Scientist: This site on superoxide dismutase mixes greasy helical patches with charged and polar side chains. How does a nanobody cover the former while satisfying the latter?

The target sequence: MKSHSSTYIIAAAAAIFSFTSATTVDAHCQVPCGIYSDDTVLKDLHTHQATIAKAMQQINELSKDANKNANQLTRWVNNKEEHATKIQETMSQYFLAQRLKLDEKESNKESYLKKLTLSHEIIVLAMKCKQGTDTGNAEKLHKAIDAFTTAYTAK

The starting nanobody, numbered sequentially rather than by an antibody scheme: EVQLLESGGGEVQPGGSLRLSCAASGFTLSGGQSSWYRQAPGKQREWVSVIFFEDLILYAESVKGRFTISRDNAKNTLYLQMSSLRAEDTAVYYCAKRTLEFFLPGETYWGQGTLVTVKP

Backbone model:
């Protein structure tokens, strides 16, 4: 039952402390602490969305002869999911956690709420993009990222 | 808790048929990737078939035309209908699910396996 391929993960959670510090290079505390600029992160969001849209196109085309294209289909499906996850990680860990400051909740309420609302929309649309190949969801995601970029870079 | 439980294995003569079942509990089989794998004695585990999303189905070349994967969402069960069985199909067959997570990469869960033996 609770015994699945994640058994070591469960044991590691119980023994995370004992598995230790050596692997901690601290490397993954963070979607990037000071290595990236806002411009780079915003560009990466657009690139992830474009990759998702391309993956949907490739999956839909390759599915016309699916068994002949099985390896490519599998790679595009996994690639689409990976890039959608990266969008969600960026929205939560970089923007929501670090760049949308609580001070703005009072000092710039309308802008703060707009960015918060668009962040939620992007996260949900990214999940919809994981769930299938409806290119309309990739288009909505593109528009939401554009709107967020505009709101985030406005004065 | 997440669990996958295979059944339906057994002995069969060449040319025969078997239907494997994989009952899932603790999550739904719809969405993500639902797969069958097999492992013959002394060999590495190999992919047999997968359902992506709701209805994108792929088969390994060695089983194409002989095996049919399907999913019954109401029973939360994945099936593998095997026909025209050959000695080289003898293996332990595993059900696998790669989940679709909202915020994390998906995880792969495995069943315990069910043995299929095709007797000469």
């Amino acid at each position: 039952m609770k015994s699945h391929s994640s058994t070591y993960i469960i044991a590691a959670a119980a023994a995370i402390f004992s598995f230790t510090s050596a692997t901690t290079v601290d490397a993954h505390c963070q979607v990037p602490c000071g290595i990236y600029s806002d411009d780079t992160v915003l560009k990466d969001l657009h690139t992830h969305q474009a990759t998702i849209a391309k993956a949907m196109q490739q999956i839909n085309e390759l599915s016309k002869d699916a068994n002949k294209n099985a390896n490519q289909l599998t790679r595009w499906v996994n690639n689409k999911e990976e890039h959608a996850t990266k969008i969600q990680e960026t929205m939560s860990q970089y923007f929501l956690a670090q760049r949308l400051k609580l001070d703005e909740k009072e000092s710039n309420k309308e802008s703060y709420l707009k960015k918060l609302t668009l962040s939620h929309e992007i996260i949900v649309l990214a999940m919809k993009c994981k769930q299938g190949t409806d290119t309309g969801n990739a288009e909505k995601l593109h528009k939401a990222i554009d709107a967020f970029t505009t709101a985030y870079t406005a004065k | 808790e997440v669990q996958l439980l295979e059944s339906g294995g057994g002995e069969v003569q060449p040319g025969g048929s078997l239907r494997l079942s994989c009952a899932a509990s603790g999550f739904t089989l719809s969405g993500g990737q639902s797969s069958w794998y097999r492992q013959a004695p002394g060999k590495q585990r190999e992919w047999v078939s997968v359902i992506f999303f709701e209805d994108l189905i792929l088969y390994a070349e060695s089983v194409k035309g002989r095996f049919t994967i399907s999913r019954d969402n109401a029973k939360n069960t994945l099936y593998l209908q095997m026909s025209s069985l050959r000695a080289e199909d003898t293996a332990v067959y595993y059900c696998a699910k790669r989940t679709l997570e909202f915020f994390l990469p998906g995880e792969t869960y495995w069943g315990q396996g069910t043995l299929v033996t095709v007797k000469p």

Colleague: Every structure and effect here is predicted, with no binding measurements involved. Each mutant of the binder is built on and compared with the reference, the best design so far.

Scientist: What is your verdict on Phe53 to Arg with Phe102 to Ile? In CDR2, Phe53 lies against target Val77, Lys80 and Gln131 through Thr133; in CDR3, Phe102 grazes target Gln88.

Colleague: Very unfavourable; predicted binding falls sharply. No reliable pose emerges, so contacts cannot explain why.

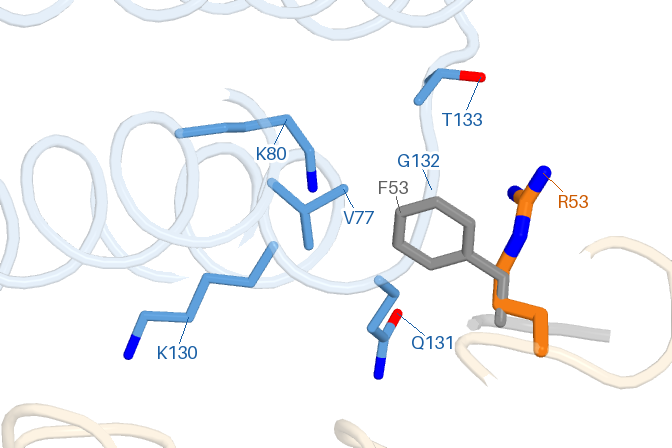
Phe53 to Arg, old side chain gray and new orange, with target residues including Val77 and Gln131 in blue. These views use one predicted model apiece and draw its polar contacts as dashes; the description keeps to bonds found in a majority of the models.

Scientist: Should Phe103 to Gln with Glu107 to Gln be avoided? Neither CDR3 residue touches the target consistently.

Colleague: Yes, computed binding drops. The glutamines make no lasting contact either, but binder Arg98 loses its salt bridge to target Glu81, suggesting an indirect cost.

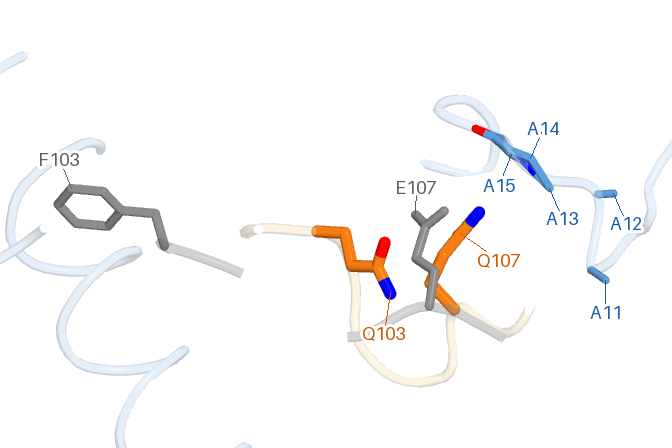
Phe103 to Gln and Glu107 to Gln, with target Ala11 through Ala15.

Scientist: Does Phe53 to Gln with Phe102 to Arg hold on more tightly? Those rings still meet the target's Val77 patch and Gln88, respectively.

Colleague: Seemingly not; the modelled grip loosens. The pose is uncertain, leaving the cause open.

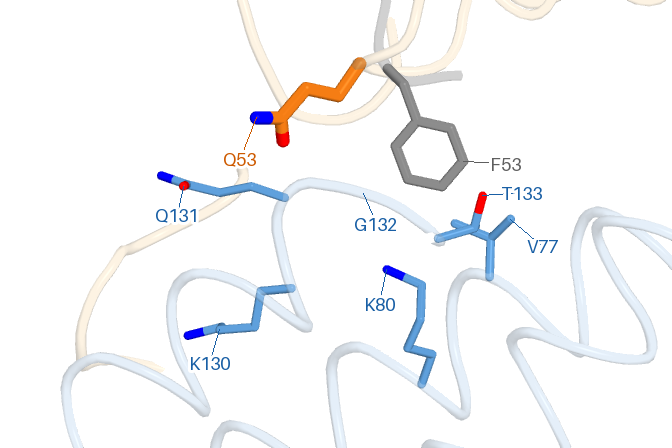
Phe53 to Gln, with target Val77, Lys80 and Gln131.

Scientist: How would you judge Glu107 to His with Thr108 to Ala, two CDR3 positions without stable contacts?

Colleague: Neutral; predicted binding is about flat, and the reference stays. The pose moves, but neither replacement engages the target, which may be why.

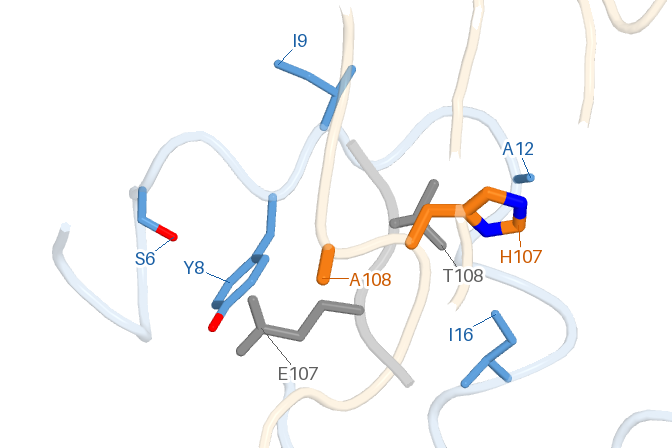
Glu107 to His and Thr108 to Ala, with target Tyr8, Ile9 and Ala12.

Scientist: Should Gln33 to Arg with Leu58 to Ile be avoided? Gln33, in CDR1, hydrogen-bonds to target Asn78; Leu58, in CDR2, covers target Ala66, Ala70 and Leu73.

Colleague: No, the pair boosts predicted binding and becomes the reference. Arg33 keeps the hydrogen bond and adds a salt bridge to target Glu81. Ile58 gives up Leu73, but binder Leu56 picks it up, along with target Ser63. Either charge pairing or repacking could be responsible.

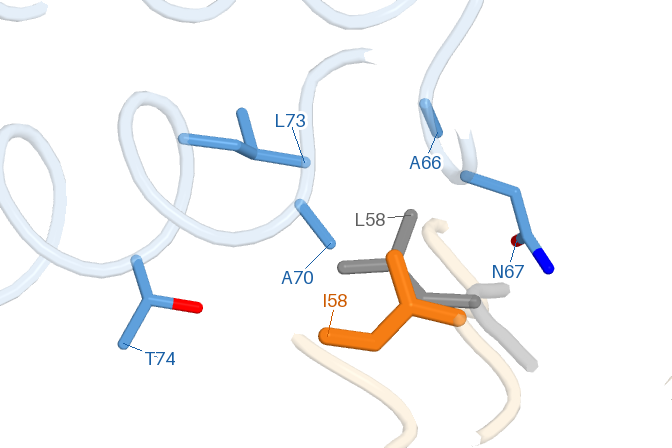
Leu58 to Ile, with target Ala66, Ala70 and Leu73.

Scientist: Does Ile58 to Ala with Leu100 to Ile grip more tightly? Ile58 touches target Ala66 and Ala70. Leu100, in CDR3, meets target Glu81, Met127, Lys130 and Gln131, with a backbone hydrogen bond to Lys130.

Colleague: Seemingly yes, by prediction, so both carry forward. Ala58 keeps only Ala66, and Ile100 only Met127 and Lys130. The pose shifts and binder Arg33 loses its salt bridge, but binder Phe102 reaches target Ile123 and Met127, and binder Glu101 gains a backbone hydrogen bond to Lys130. Better seating of CDR3 may outweigh the losses.

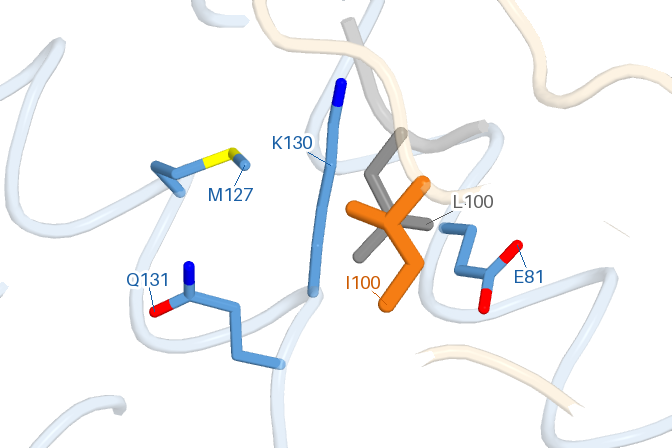
Leu100 to Ile, with target Glu81, Met127, Lys130 and Gln131.

Scientist: Your verdict on Phe53 to Met with Phe102 to Ile? Phe53 covers target Val77 and Gln131 through Thr133; Phe102 covers target Ile123 and Met127.

Colleague: Unfavourable; computed binding goes down. In a shifted pose, Met53 misses Val77 and Gln131, and Ile102 misses Ile123. The broad rings probably span these patches better.

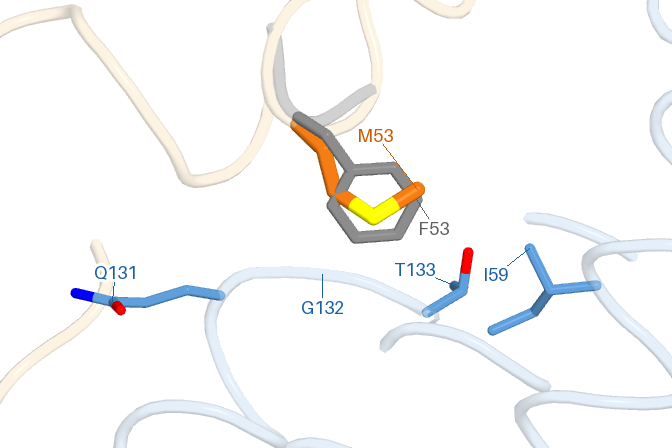
Phe53 to Met, with target Ile59 and Gln131 through Thr133.

Scientist: Should I avoid Phe53 to Tyr, on that same patch, with Ala58 to Leu, which replaces a lone contact with target Ala66?

Colleague: Yes, predicted binding drops steeply. Tyr53 hydrogen-bonds to target Glu81 and Leu58 adds target Ala70 and Leu73. However, binder Trp47 loses Ala70, and binder Phe52 loses target Leu73 and Thr74. The added bulk may unseat neighbours.

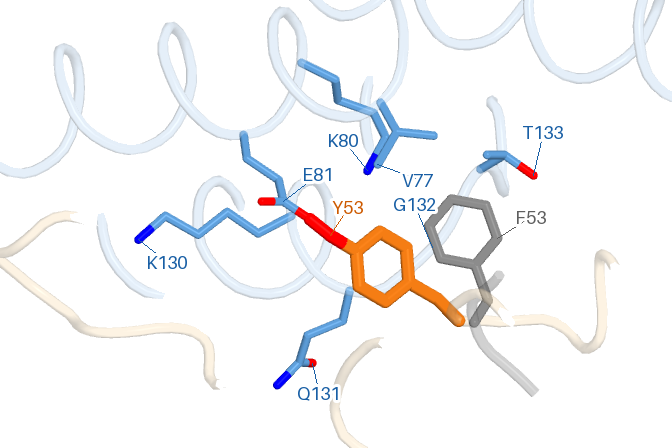
Phe53 to Tyr, with target Val77, Glu81 and Gln131.

Scientist: Does Ile100 to Leu with Tyr109 to Ile hold tighter? Ile100 touches target Met127 and Lys130; Tyr109, in CDR3, has no regular partner.

Colleague: Apparently not; the modelled hold weakens. Leu100 regains its earlier contacts, but the pose moves, separating binder Glu101's backbone bond from Lys130 and binder Phe102 from target Ile123. One residue's gain may cost the wider loop.

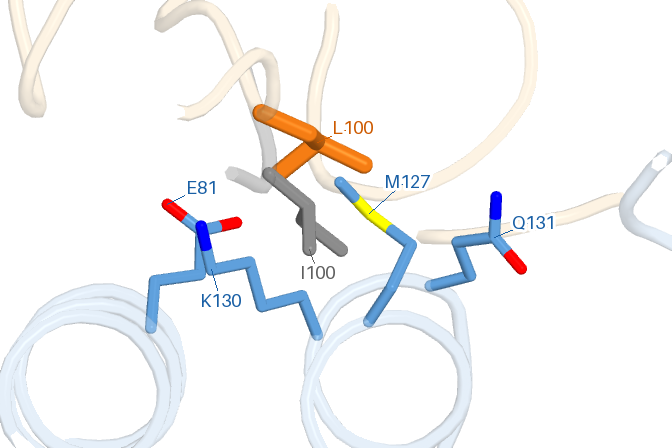
Ile100 to Leu, with target Glu81, Met127, Lys130 and Gln131.

Scientist: How do you rate Leu104 to Arg with Pro105 to Asn? Both CDR3 residues skim target Thr85, and Leu104 also brushes target Lys130.

Colleague: Favourable; predicted binding goes up, making this the reference. Arg104 forms backbone hydrogen bonds with Thr85 and Lys130. Asn105 rests against target Glu82 and Thr85, hydrogen-bonding to the latter. The loop plausibly suits this polar stretch better, though neither mutation can take sole credit.

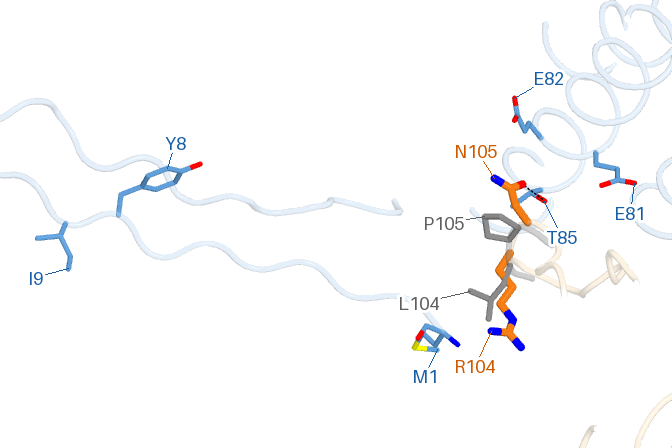
Leu104 to Arg and Pro105 to Asn, with target Glu81, Glu82 and Thr85.

Scientist: Should Phe52 to Leu with Tyr59 to Arg be avoided? In CDR2, Phe52 spans target Leu73, Thr74 and Val77, while Tyr59 has a backbone hydrogen bond to target Asn67.

Colleague: Yes, expected binding declines. Arg59 preserves that bond, but Leu52 reaches only Leu73, and binder Lys64 leaves Asn67. Reduced coverage of the helix is a likely cause.

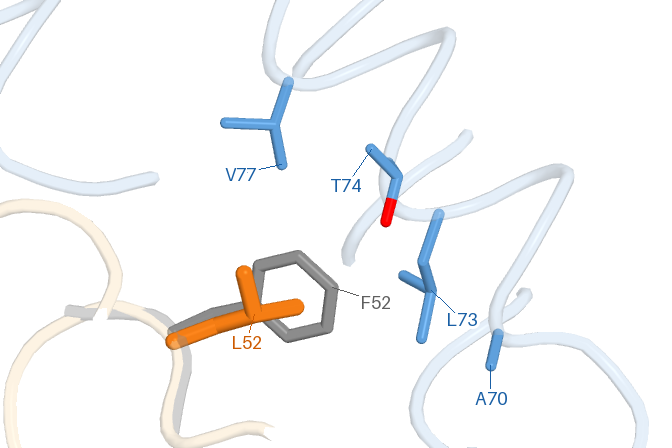
Phe52 to Leu, with target Leu73, Thr74 and Val77.

Scientist: Does Leu56 to Phe with Ile57 to Leu tighten the hold? In CDR2, Leu56 sits against target Ser63 and Leu73; Ile57 grazes target Ala66 and Asn67.

Colleague: Seemingly not; the predicted grip loosens greatly. Phe56 trades Leu73 for target Ile59, and Leu57 just brushes Ala66. The ring may fit poorly, but these modest changes hardly explain so large a drop.

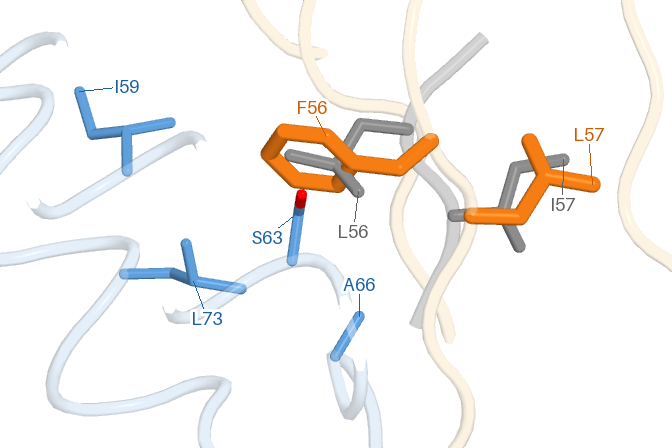
Leu56 to Phe and Ile57 to Leu, with target Ile59, Ser63, Ala66 and Leu73.

Scientist: What verdict for Phe53 to Gly with Glu107 to Asp? Phe53 still covers target Val77 and Gln131 through Thr133; Glu107 remains unengaged.

Colleague: Unfavourable; computed binding falls. Neither replacement holds a contact, and binder Arg98 loses its bridge to target Glu81. Removing the ring presumably leaves its patch uncovered.

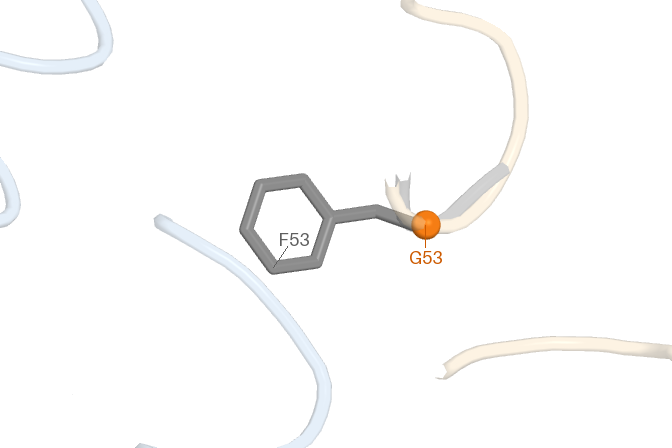
Phe53 to Gly, with no target residue near enough to draw.

Scientist: Should I avoid Phe102 to Val with Phe103 to Tyr? Phe102 meets target Ile123 and Met127. Phe103 now lies on target Gln88, Ser92 and Ile123, with a backbone hydrogen bond to Gln88.

Colleague: Yes, predicted binding drops. Val102 makes backbone hydrogen bonds to target Gln88 and Lys130 but misses Ile123; Tyr103 keeps the packing but loses its bond. Valine may simply be too short.

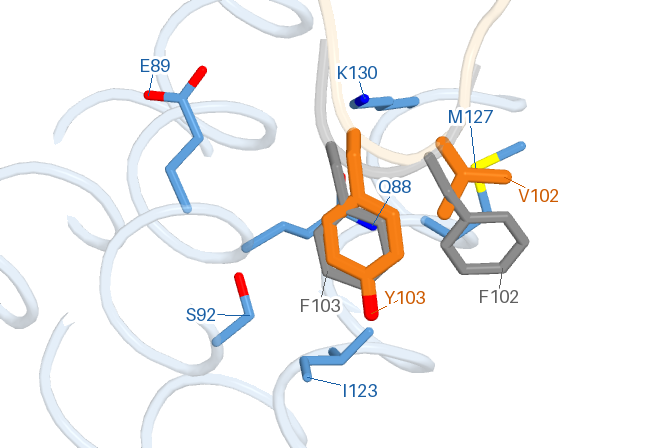
Phe102 to Val and Phe103 to Tyr, with target Gln88, Ser92, Ile123 and Met127.

Scientist: Does Phe53 to Trp with Phe103 to Tyr hold more firmly? The old rings occupy the target's Val77 and Gln88 patches, respectively.

Colleague: Apparently not; the modelled grip is far weaker. Trp53 adds target Ile59 and Lys80, but Tyr103 only skims the surface, and binder Phe102 loses target Ile123. Since Tyr103 stays packed in the previous mutant, the larger tryptophan may be disturbing CDR3's seating.

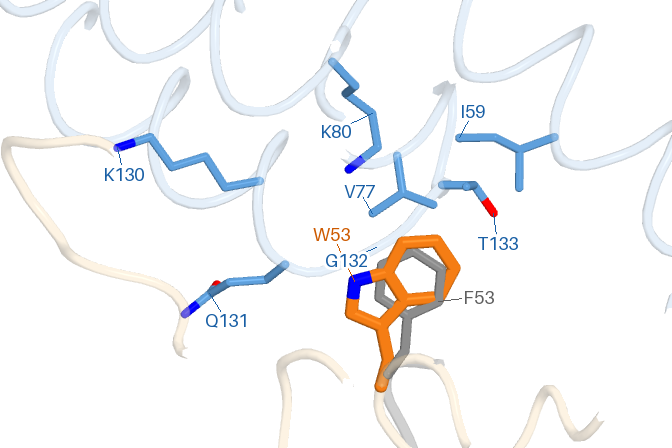
Phe53 to Trp, with target Ile59, Val77 and Lys80.

Scientist: How would you judge Ile57 to Phe with Phe102 to Val? Ile57 brushes target Ala66 and Asn67; Phe102 spans target Ile123 and Met127.

Colleague: Unfavourable; expected binding goes down. Phe57 stays marginal, and Val102 retains only Met127, again suggesting that reaching Ile123 matters.

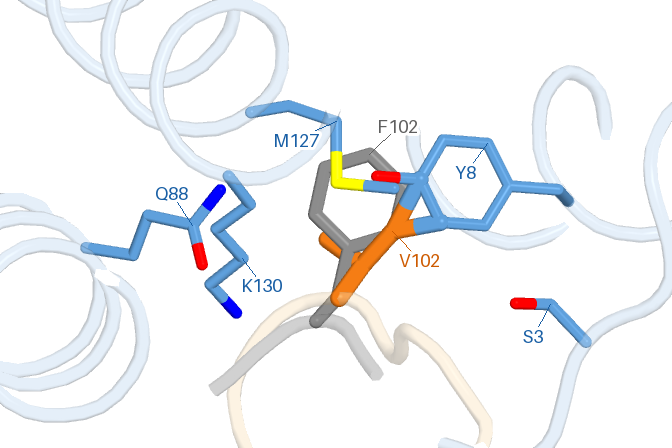
Phe102 to Val, with target Gln88, Met127 and Lys130.

Scientist: Should Ala58 to Leu with Phe102 to Met be avoided? Ala58 touches target Ala66, and Phe102 that same hydrophobic pair.

Colleague: Yes, computed binding declines. Met102 keeps both partners and Leu58 adds target Ala70, while binder Lys64 loses target Asn67. Crowding by leucine or methionine's flexibility might be responsible; the contacts do not settle it.

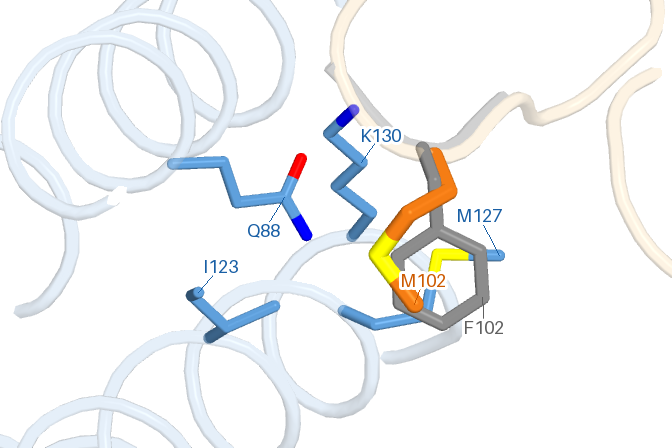
Phe102 to Met, with target Ile123 and Met127.

Scientist: Does Ile100 to Leu with Arg104 to Tyr hold on better? Ile100 touches target Met127, Lys130 and Gln131; Arg104 has backbone hydrogen bonds to target Thr85 and Lys130.

Colleague: Seemingly not; predicted binding is much weaker. The pose shifts, Leu100 swaps Met127 for target Glu81, and Tyr104 disengages. Binder Glu101 loses its bond and binder Phe102 both packing partners, suggesting that CDR3 is unseated.

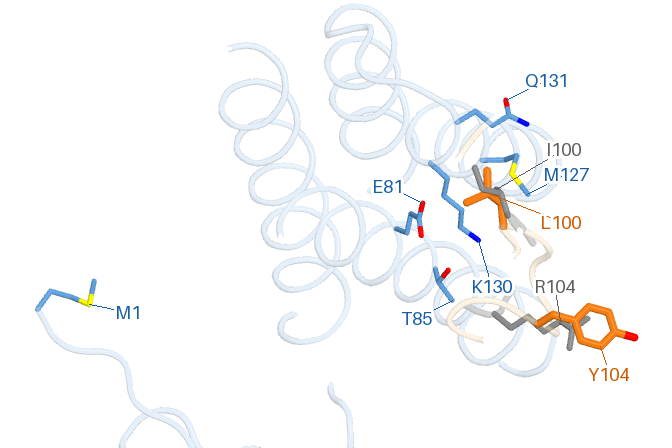
Ile100 to Leu and Arg104 to Tyr, with target Glu81, Thr85, Met127 and Lys130.

Scientist: Which design comes out best overall?

Colleague: The one carrying Gln33 to Arg, Leu58 to Ala, Leu100 to Ile, Leu104 to Arg and Pro105 to Asn. It is predicted to bind far better than the start, with a confidently modelled interface.

Its sequence: EVQLLESGGGEVQPGGSLRLSCAASGFTLSGGRSSWYRQAPGKQREWVSVIFFEDLIAYAESVKGRFTISRDNAKNTLYLQMSSLRAEDTAVYYCAKRTIEFFRNGETYWGQGTLVTVKP

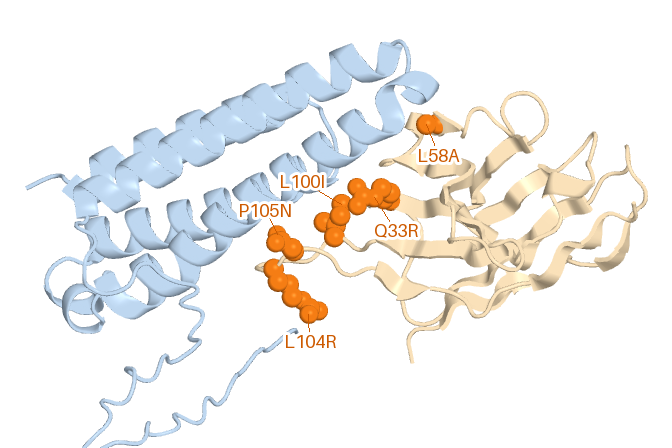
The final complex, target pale blue and binder pale orange, with side chains that differ from the start as orange spheres.

Scientist: So what does this target want from a binder?

Colleague: The predictions favour phenylalanines on its hydrophobic patches: binder Phe52 on target Leu73 and Val77, Phe53 between target Val77 and the Gly132 loop, Phe102 on target Ile123 and Met127, and Phe103 beside it. They also favour binder Leu56, a small Ala58, and a beta-branched Ile100 that appears to help seat CDR3. For the polar surface, they favour binder Arg33 bonding to target Asn78, Arg98 pairing with target Glu81, and Arg104 and Asn105 hydrogen-bonding around target Thr85.

Because the mutations come in pairs, individual preferences remain inferences. Still, the predictions argue against replacing those phenylalanines, even with other aromatics, and against a ring at binder position 56 or leucine at 58 or 100. Extra contacts at one position repeatedly come with losses elsewhere, so the favoured side chain is one that lets its neighbours stay seated.